# A nanobody against a Nostoc addiction module antitoxin

Target, the addiction module antitoxin from Nostoc: MSEQPFIQVEAAPTFNRNLRTLAKKYRSIRSDIQPVIEQLERGDLPGDRISGISYEIFKLRVRNSNIQKGKSGGYRLIYYLKTAKGIILLTIYTKSEQGDITADELTSIIADYEQHAAREDEDVKNNSSTELL

Starting nanobody, numbered sequentially along the chain: QVQLVESGGGLVQAGGSLRLSCAASGAISGFIYVTWFRQAPGKEREFVAAVLLSDGSTTYLPSVKGRFTISRDNAKNTVYLQMSSLKPEDTAVYYCGGPRYSEDNPNKARVYWGQGTQVTVSS

Structure prediction before any mutation:
């Protein structure tokens, strides 16, 4: 039985900042999102595409185990299919903190990620490292 | 349902060449990108090359850059991996795959992959 392709998942700076902030309030957030990360790594692409933007972006709901069953406050996780190298986790938030995310917000998050990634590539070149997936 | 079928593998002497094909049963243009991976016995799966279908840009594993070329033929719904200057280290099962939008629901995507084709490079 052949193995499925393994897809690299990395996090954008905005995702990491929001994760740290949410973790102060919801201590189980990392365990709540871990199954989603594993699903993405296997190539299962949950959620729905966000229309009206030129990027391949998907939005999905993630259960928040720190709130009572049936209460509003689940997480919204946004990810981006950028390149053949993988998937970028763009942002995470709760519905109680933010309504629907806008195309302008997503464009800004992607621009920040791409600027951050370019700096890392320059640092790797300066250190004479071999690039791999 | 879309299927990907790899072909073109085989036994070849070091320094030789092979061309792998990744044929899709649906329009290849529906893929976001198509990637070749390889896996040798006892080793982790390794990225080899990819082509982004929107603009044709390519990415390669450093150790194959200059020896391998990924290309596409949209009319034939096929992606190719031309392999030259083959080395025993290139021996592996080669898989193609990538994310594709659903034909029935363009808001959904799924990763498709083939069953692989064996490449064996003898010294």

All structures and outcomes here were predicted by a model, and experiments might show something different.

## CDR1, CDR3 and the target's strands

The first design, I32->F in CDR1, ranked about level with its parent, the starting nanobody, which was kept. I32 had rested against target E56. With phenylalanine, the complex could not be modelled reliably, so the ring's contacts remained unknown.

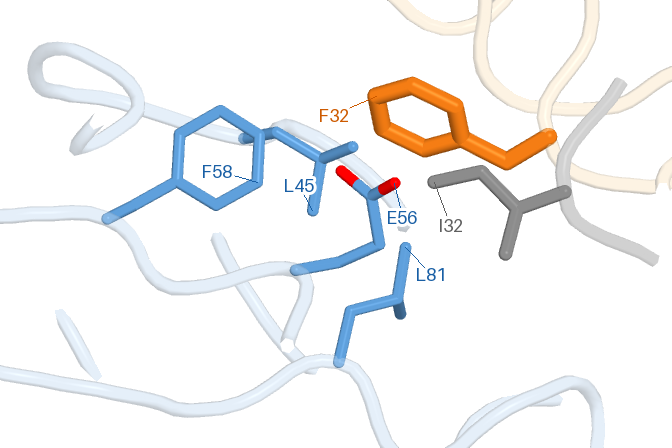
I32->F near target L45, E56, F58 and L81, with the old side chain gray, the new one orange and target residues blue. Throughout, dashed lines are the polar contacts of just the one model drawn; the discussion ignores those that don't recur across predictions.

P99->K in CDR3 ranked worse. The proline had touched L81 on a target strand, and the variant had no dependable pose. A long, charged side chain may have suited this nonpolar spot poorly.

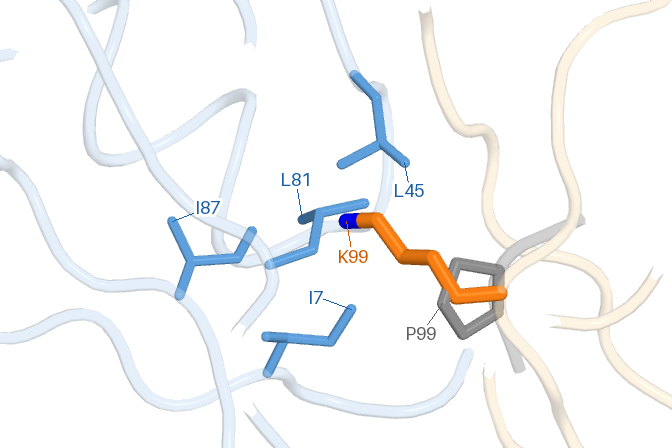
P99->K overlaid on the parent's pose, near target L45 and L81.

The pair A50->I/A109->W, in CDR2 and CDR3, was computed to be unfavorable. A50 had lacked a stable partner, while A109 had sat against target L45 and F58. Tryptophan may have been too bulky there, but the pose was uncertain and neither edit was tested alone.

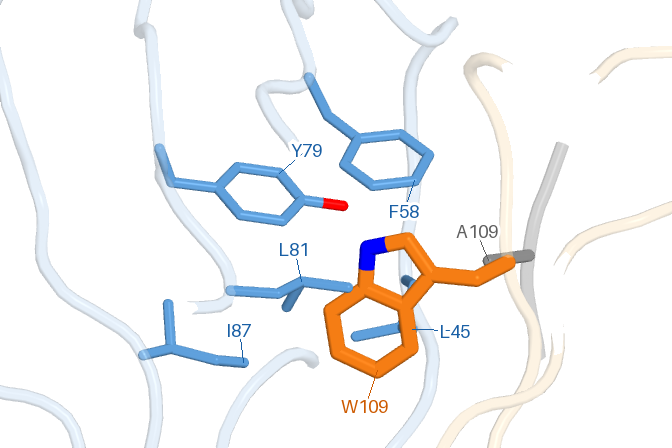
A109->W overlaid on the parent's pose, near target L45, F58 and L81.

With I32->Y/N107->F, in CDR1 and CDR3, the nanobody was predicted to bind more weakly. In the parent, I32 met target E56, and N107 formed a backbone-to-backbone hydrogen bond with target R49. The variant could not be placed with confidence, leaving the cause open.

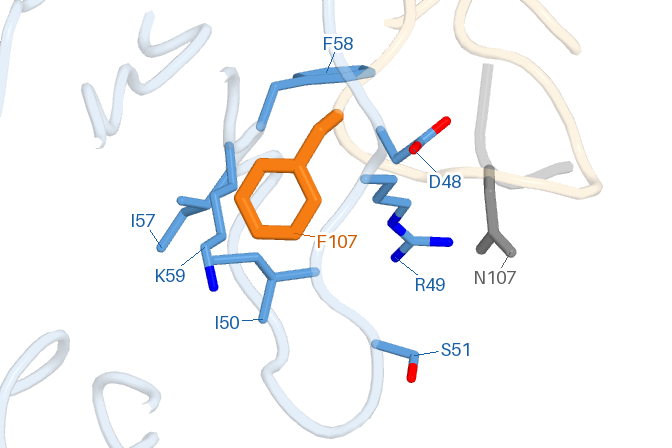
N107->F overlaid on the parent's pose, near target D48, R49 and F58.

Y33->N in CDR1 left the ranking essentially unchanged and was not kept. Tyrosine had contacted target loop residues T83 and A84 and hydrogen-bonded to the T83 backbone; asparagine only rested against T83. The nanobody shifted, with framework R45 bonding to the backbone of target F6 and framework F47 reaching target A84, perhaps offsetting the losses.

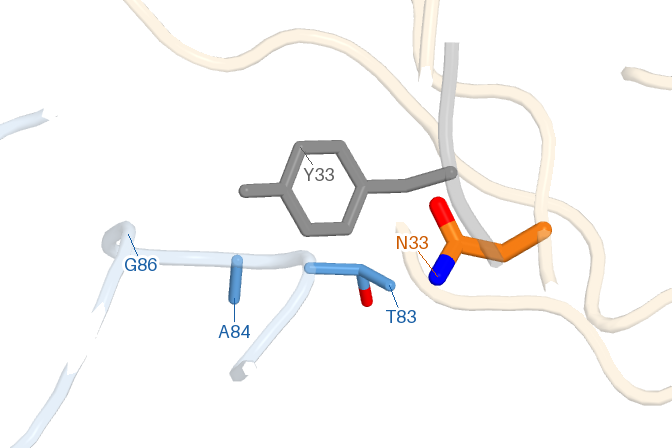
Y33->N beside target T83, A84 and G86.

The CDR3 edits Y101->I/N107->F also made little difference, so the parent stayed. I101 retained contact with target R49 but lost tyrosine's hydrogen bond to target E56. F107 preserved the backbone bond to R49 and added packing against target D48, while binder P106 gained a backbone hydrogen bond to R49. Gains and losses may have cancelled.

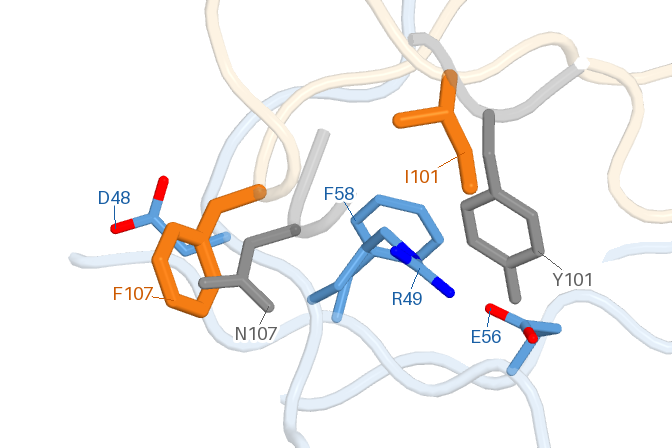
Y101->I/N107->F beside target D48, R49, E56 and F58.

The modelled interface deteriorated with Y101->F/K108->E. Y101 had hydrogen-bonded to target E56, and K108 had formed a salt bridge with target D48 and a hydrogen bond to the target G47 backbone. No reliable pose emerged. Repulsion between the new glutamate and D48 was a plausible cause, though the tyrosine hydroxyl disappeared too.

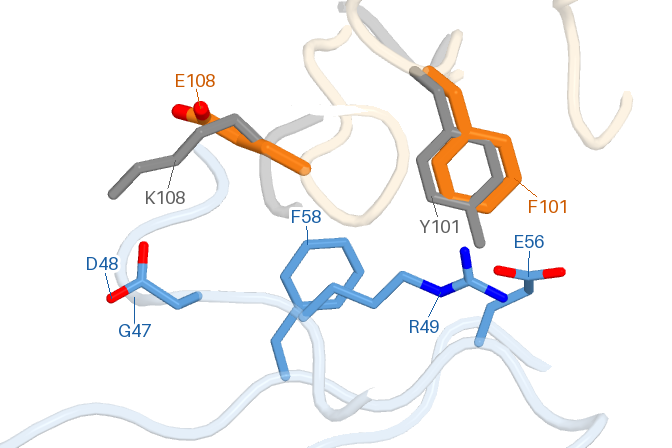
Y101->F/K108->E overlaid on the parent's pose, near target G47, D48, R49 and E56.

## Around target E56 and L81

L52->R in CDR2 ranked far better and became the parent. Leucine had made no lasting contact, whereas arginine just reached target S54 and E56. The nanobody repositioned: framework F37 met target F6, and framework E44 hydrogen-bonded to target Q4. Meanwhile, binder V111 lost its backbone bond to target G43, and binder W113 left target P5. A positive charge near acidic E56 may have helped, although such light contact did not explain so large a gain.

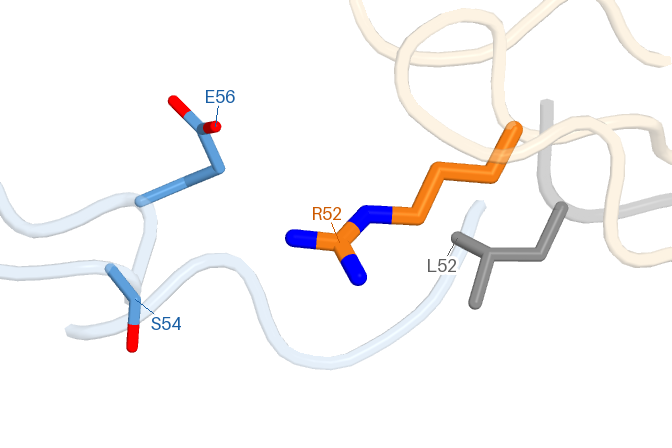
L52->R beside target S54 and E56.

On this parent, P99->V was predicted to bind far more weakly. Proline had lain against target L45 and L81; valine kept only L81, and binder I32 lost its own contact with that residue. Since both valine and lysine ranked below proline, the ring's shape or its restraint of CDR3 probably mattered beyond simple hydrophobicity.

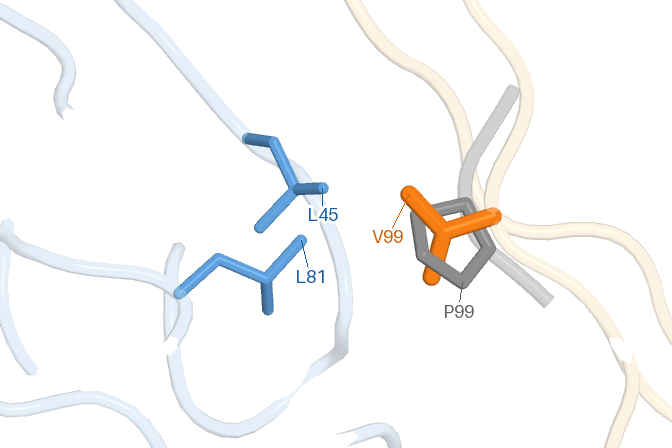
P99->V beside target L45 and L81.

Y101->E was computed to be strongly unfavorable. Tyrosine had packed against target R49, E56 and F58, hydrogen-bonding to the first two. Glutamate offered only a salt bridge to R49. The nanobody moved, gaining some packing elsewhere but separating its E44 from target Q4. The charge pair apparently could not replace the ring's broad contact, and nearby target E56 may have repelled the new acid.

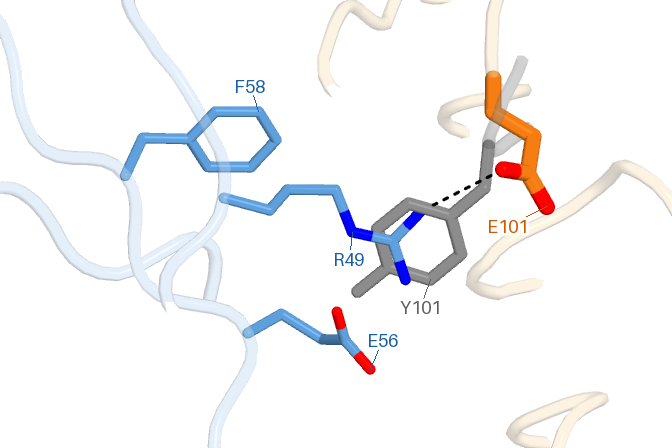
Y101->E beside target R49, E56 and F58.

## The target's K82 to A84 loop and its surroundings

The modelled interface improved with Y33->F/V111->N, in CDR1 and CDR3, and both edits were carried forward. Y33 had hydrogen-bonded to the backbone of target K82; phenylalanine packed against that residue instead and kept target T83 and A84. Position 111 exchanged nonpolar contact with target L45 for a hydrogen bond to the target G43 backbone, a natural partner for an amide. Framework contacts also rearranged, with F37 moving to target P5, R45 engaging target E3, and E44 releasing target Q4. Neither edit could be credited alone.

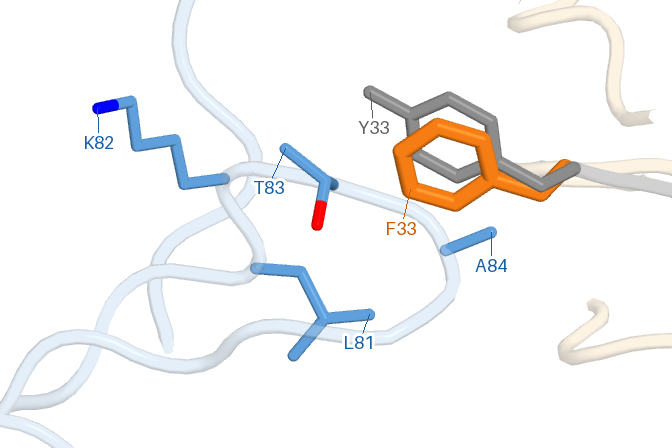
Y33->F beside target L81, K82, T83 and A84.

R52->Q/A109->S ranked worse than this new parent. By now R52 formed a salt bridge with target E56 and a hydrogen bond to the target K82 backbone, and neutral glutamine held neither. Polar serine only grazed target L45 and F58, where alanine had packed. Either loss could have outweighed the contacts binder Y101 gained with E56.

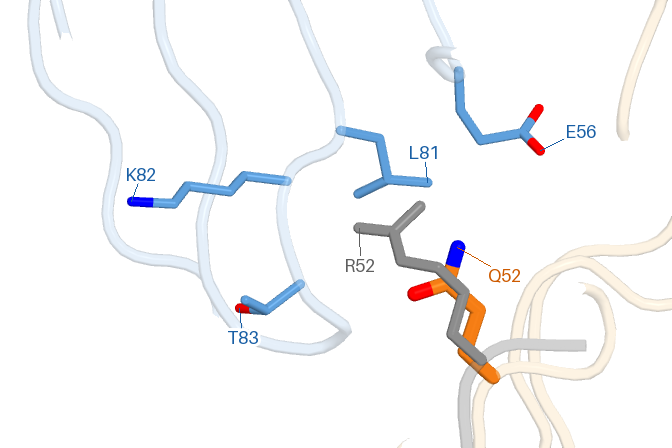
R52->Q beside target E56, L81, K82 and T83.

The ranking held steady with T35->I/Y101->F, in CDR1 and CDR3, and the parent was retained. Isoleucine turned a marginal contact with target A84 into packing. F101 lost the hydrogen bond to target R49 but lay against target R49, E56 and F58, suggesting that the ring mattered more than its hydroxyl.

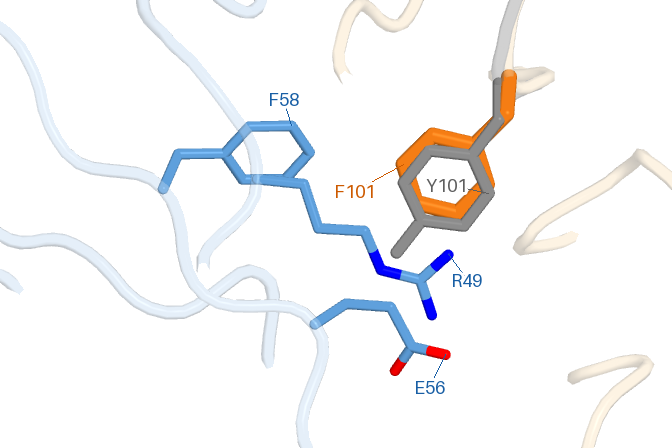
Y101->F beside target R49, E56 and F58.

The CDR1 pair I32->S/F33->L ranked far worse. Serine replaced packing against target E56 and L81 with a hydrogen bond to E56. Leucine merely brushed target A84, where phenylalanine had covered K82 through A84. The pose changed, and binder R45 and R52 lost their bonds to the backbones of target E3 and K82, respectively. Reduced nonpolar coverage by CDR1 was a likely cause.

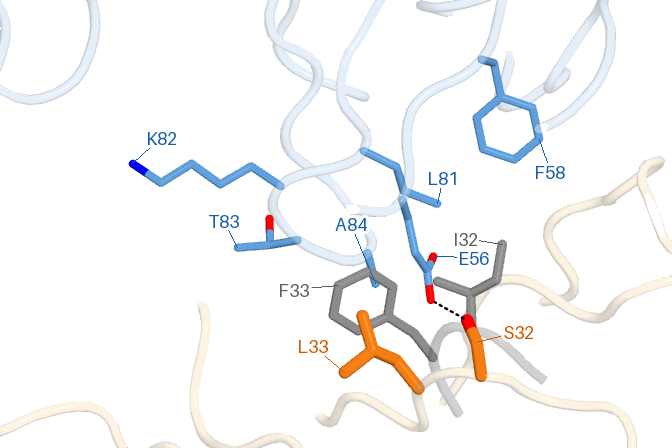
I32->S/F33->L beside target E56, L81, K82, T83 and A84.

## CDR3 along target D48 and R49

N107->Q was computed to be roughly neutral and was not adopted. The longer amide reached target D48, and the backbone bond to target R49 persisted. That extra contact evidently counted for little.

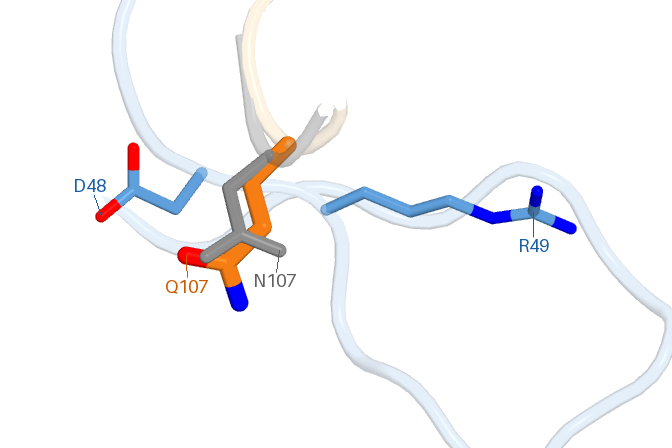
N107->Q beside target D48 and R49.

Next door, P106->I ranked about the same as the parent, which again stayed. Both residues only skimmed target R49, consistent with a side chain at the edge of the interface.

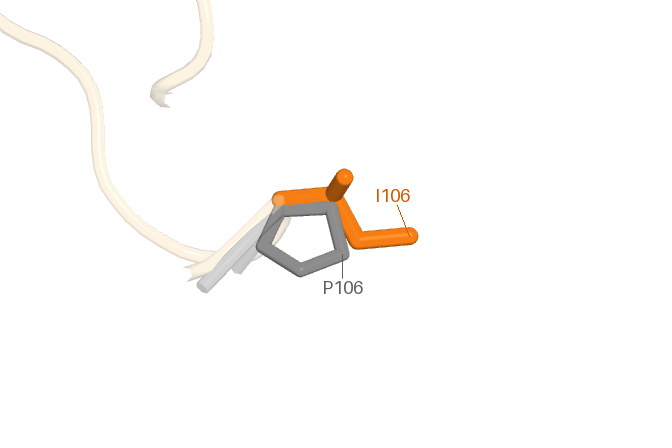
P106->I, with no target residue near enough to be drawn.

R52->L/N107->G was predicted to bind more weakly. Leucine lost arginine's salt bridge to target E56 and its bond to the target K82 backbone, leaving faint contact with target L81 and K82. Glycine kept the backbone bond to target R49. As the nanobody shifted, its CDR1 lost contacts with target L81 and T83. Removal of arginine fitted the earlier results at position 52, although glycine's flexibility may have contributed.

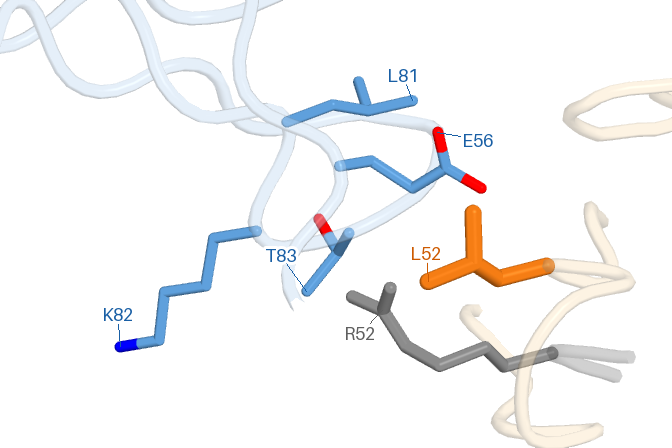
R52->L beside target E56, L81, K82 and T83.

With N107->L/A109->V, the nanobody was predicted to bind more tightly, and both edits were kept. Leucine preserved the backbone bond to target R49 while packing against target D48 and R49. Valine presented more nonpolar surface to alanine's partners, target L45 and F58. Binder P99 moved from target L81 to L45, binder F37 gained target Q4, and binder K108 lost its bond to target G47. Fuller packing probably explained the gain, but each edit's share was unknown.

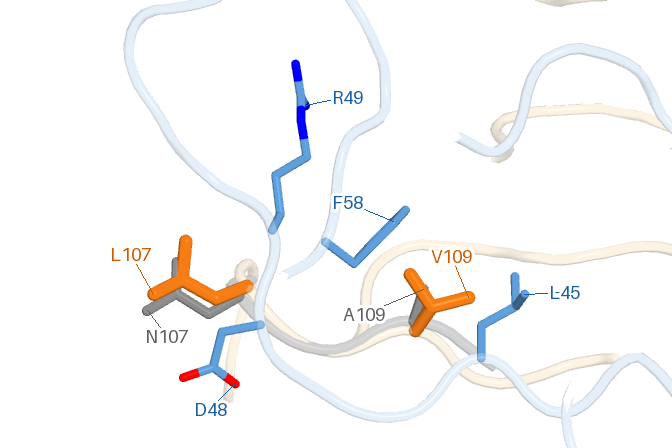
N107->L/A109->V beside target L45, D48, R49 and F58.

## The interface as a whole

The best design carried Y33->F/L52->R/N107->L/A109->V/V111->N. It ranked far better than the start, and its interface was predicted with confidence.

Final nanobody: QVQLVESGGGLVQAGGSLRLSCAASGAISGFIFVTWFRQAPGKEREFVAAVRLSDGSTTYLPSVKGRFTISRDNAKNTVYLQMSSLKPEDTAVYYCGGPRYSEDNPLKVRNYWGQGTQVTVSS

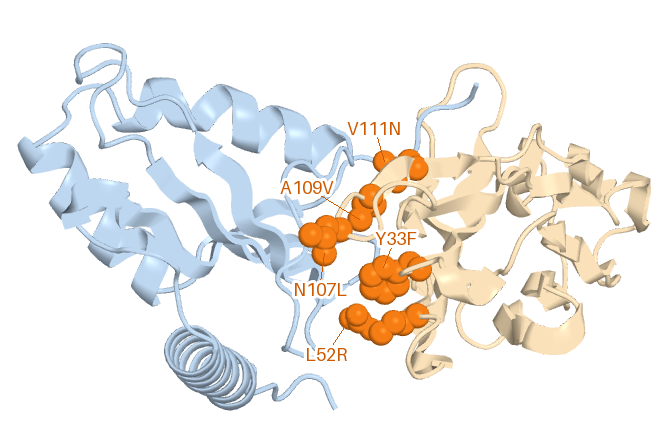
The final complex, with the target pale blue, the nanobody pale orange and side chains that differ from the start as orange spheres.

The predictions favored arginine at binder position 52, where it came to link target E56 and the K82 backbone; this was the only gain traced to a single edit. In CDR1, they favored nonpolar I32 and F33 over target L81, T83 and A84. In CDR3, they favored proline at 99, an aromatic ring at 101 against target R49 and F58 (though isoleucine was tolerated in one pair), and lysine at 108 opposite target D48.

Paired edits supported leucine at 107, a modest hydrophobe such as valine at 109 against target L45 and F58, and asparagine at 111 for the target G43 backbone. Framework F37, R45, Y95 and W113 held the target's N-terminal segment but were never varied.

The predictions argued against replacing binder P99 or R52 and against an acid at 101. With less certainty, because the edits came in pairs, they also disfavored an acid at 108, a very bulky or polar residue at 109, and shrinking 32 and 33 together.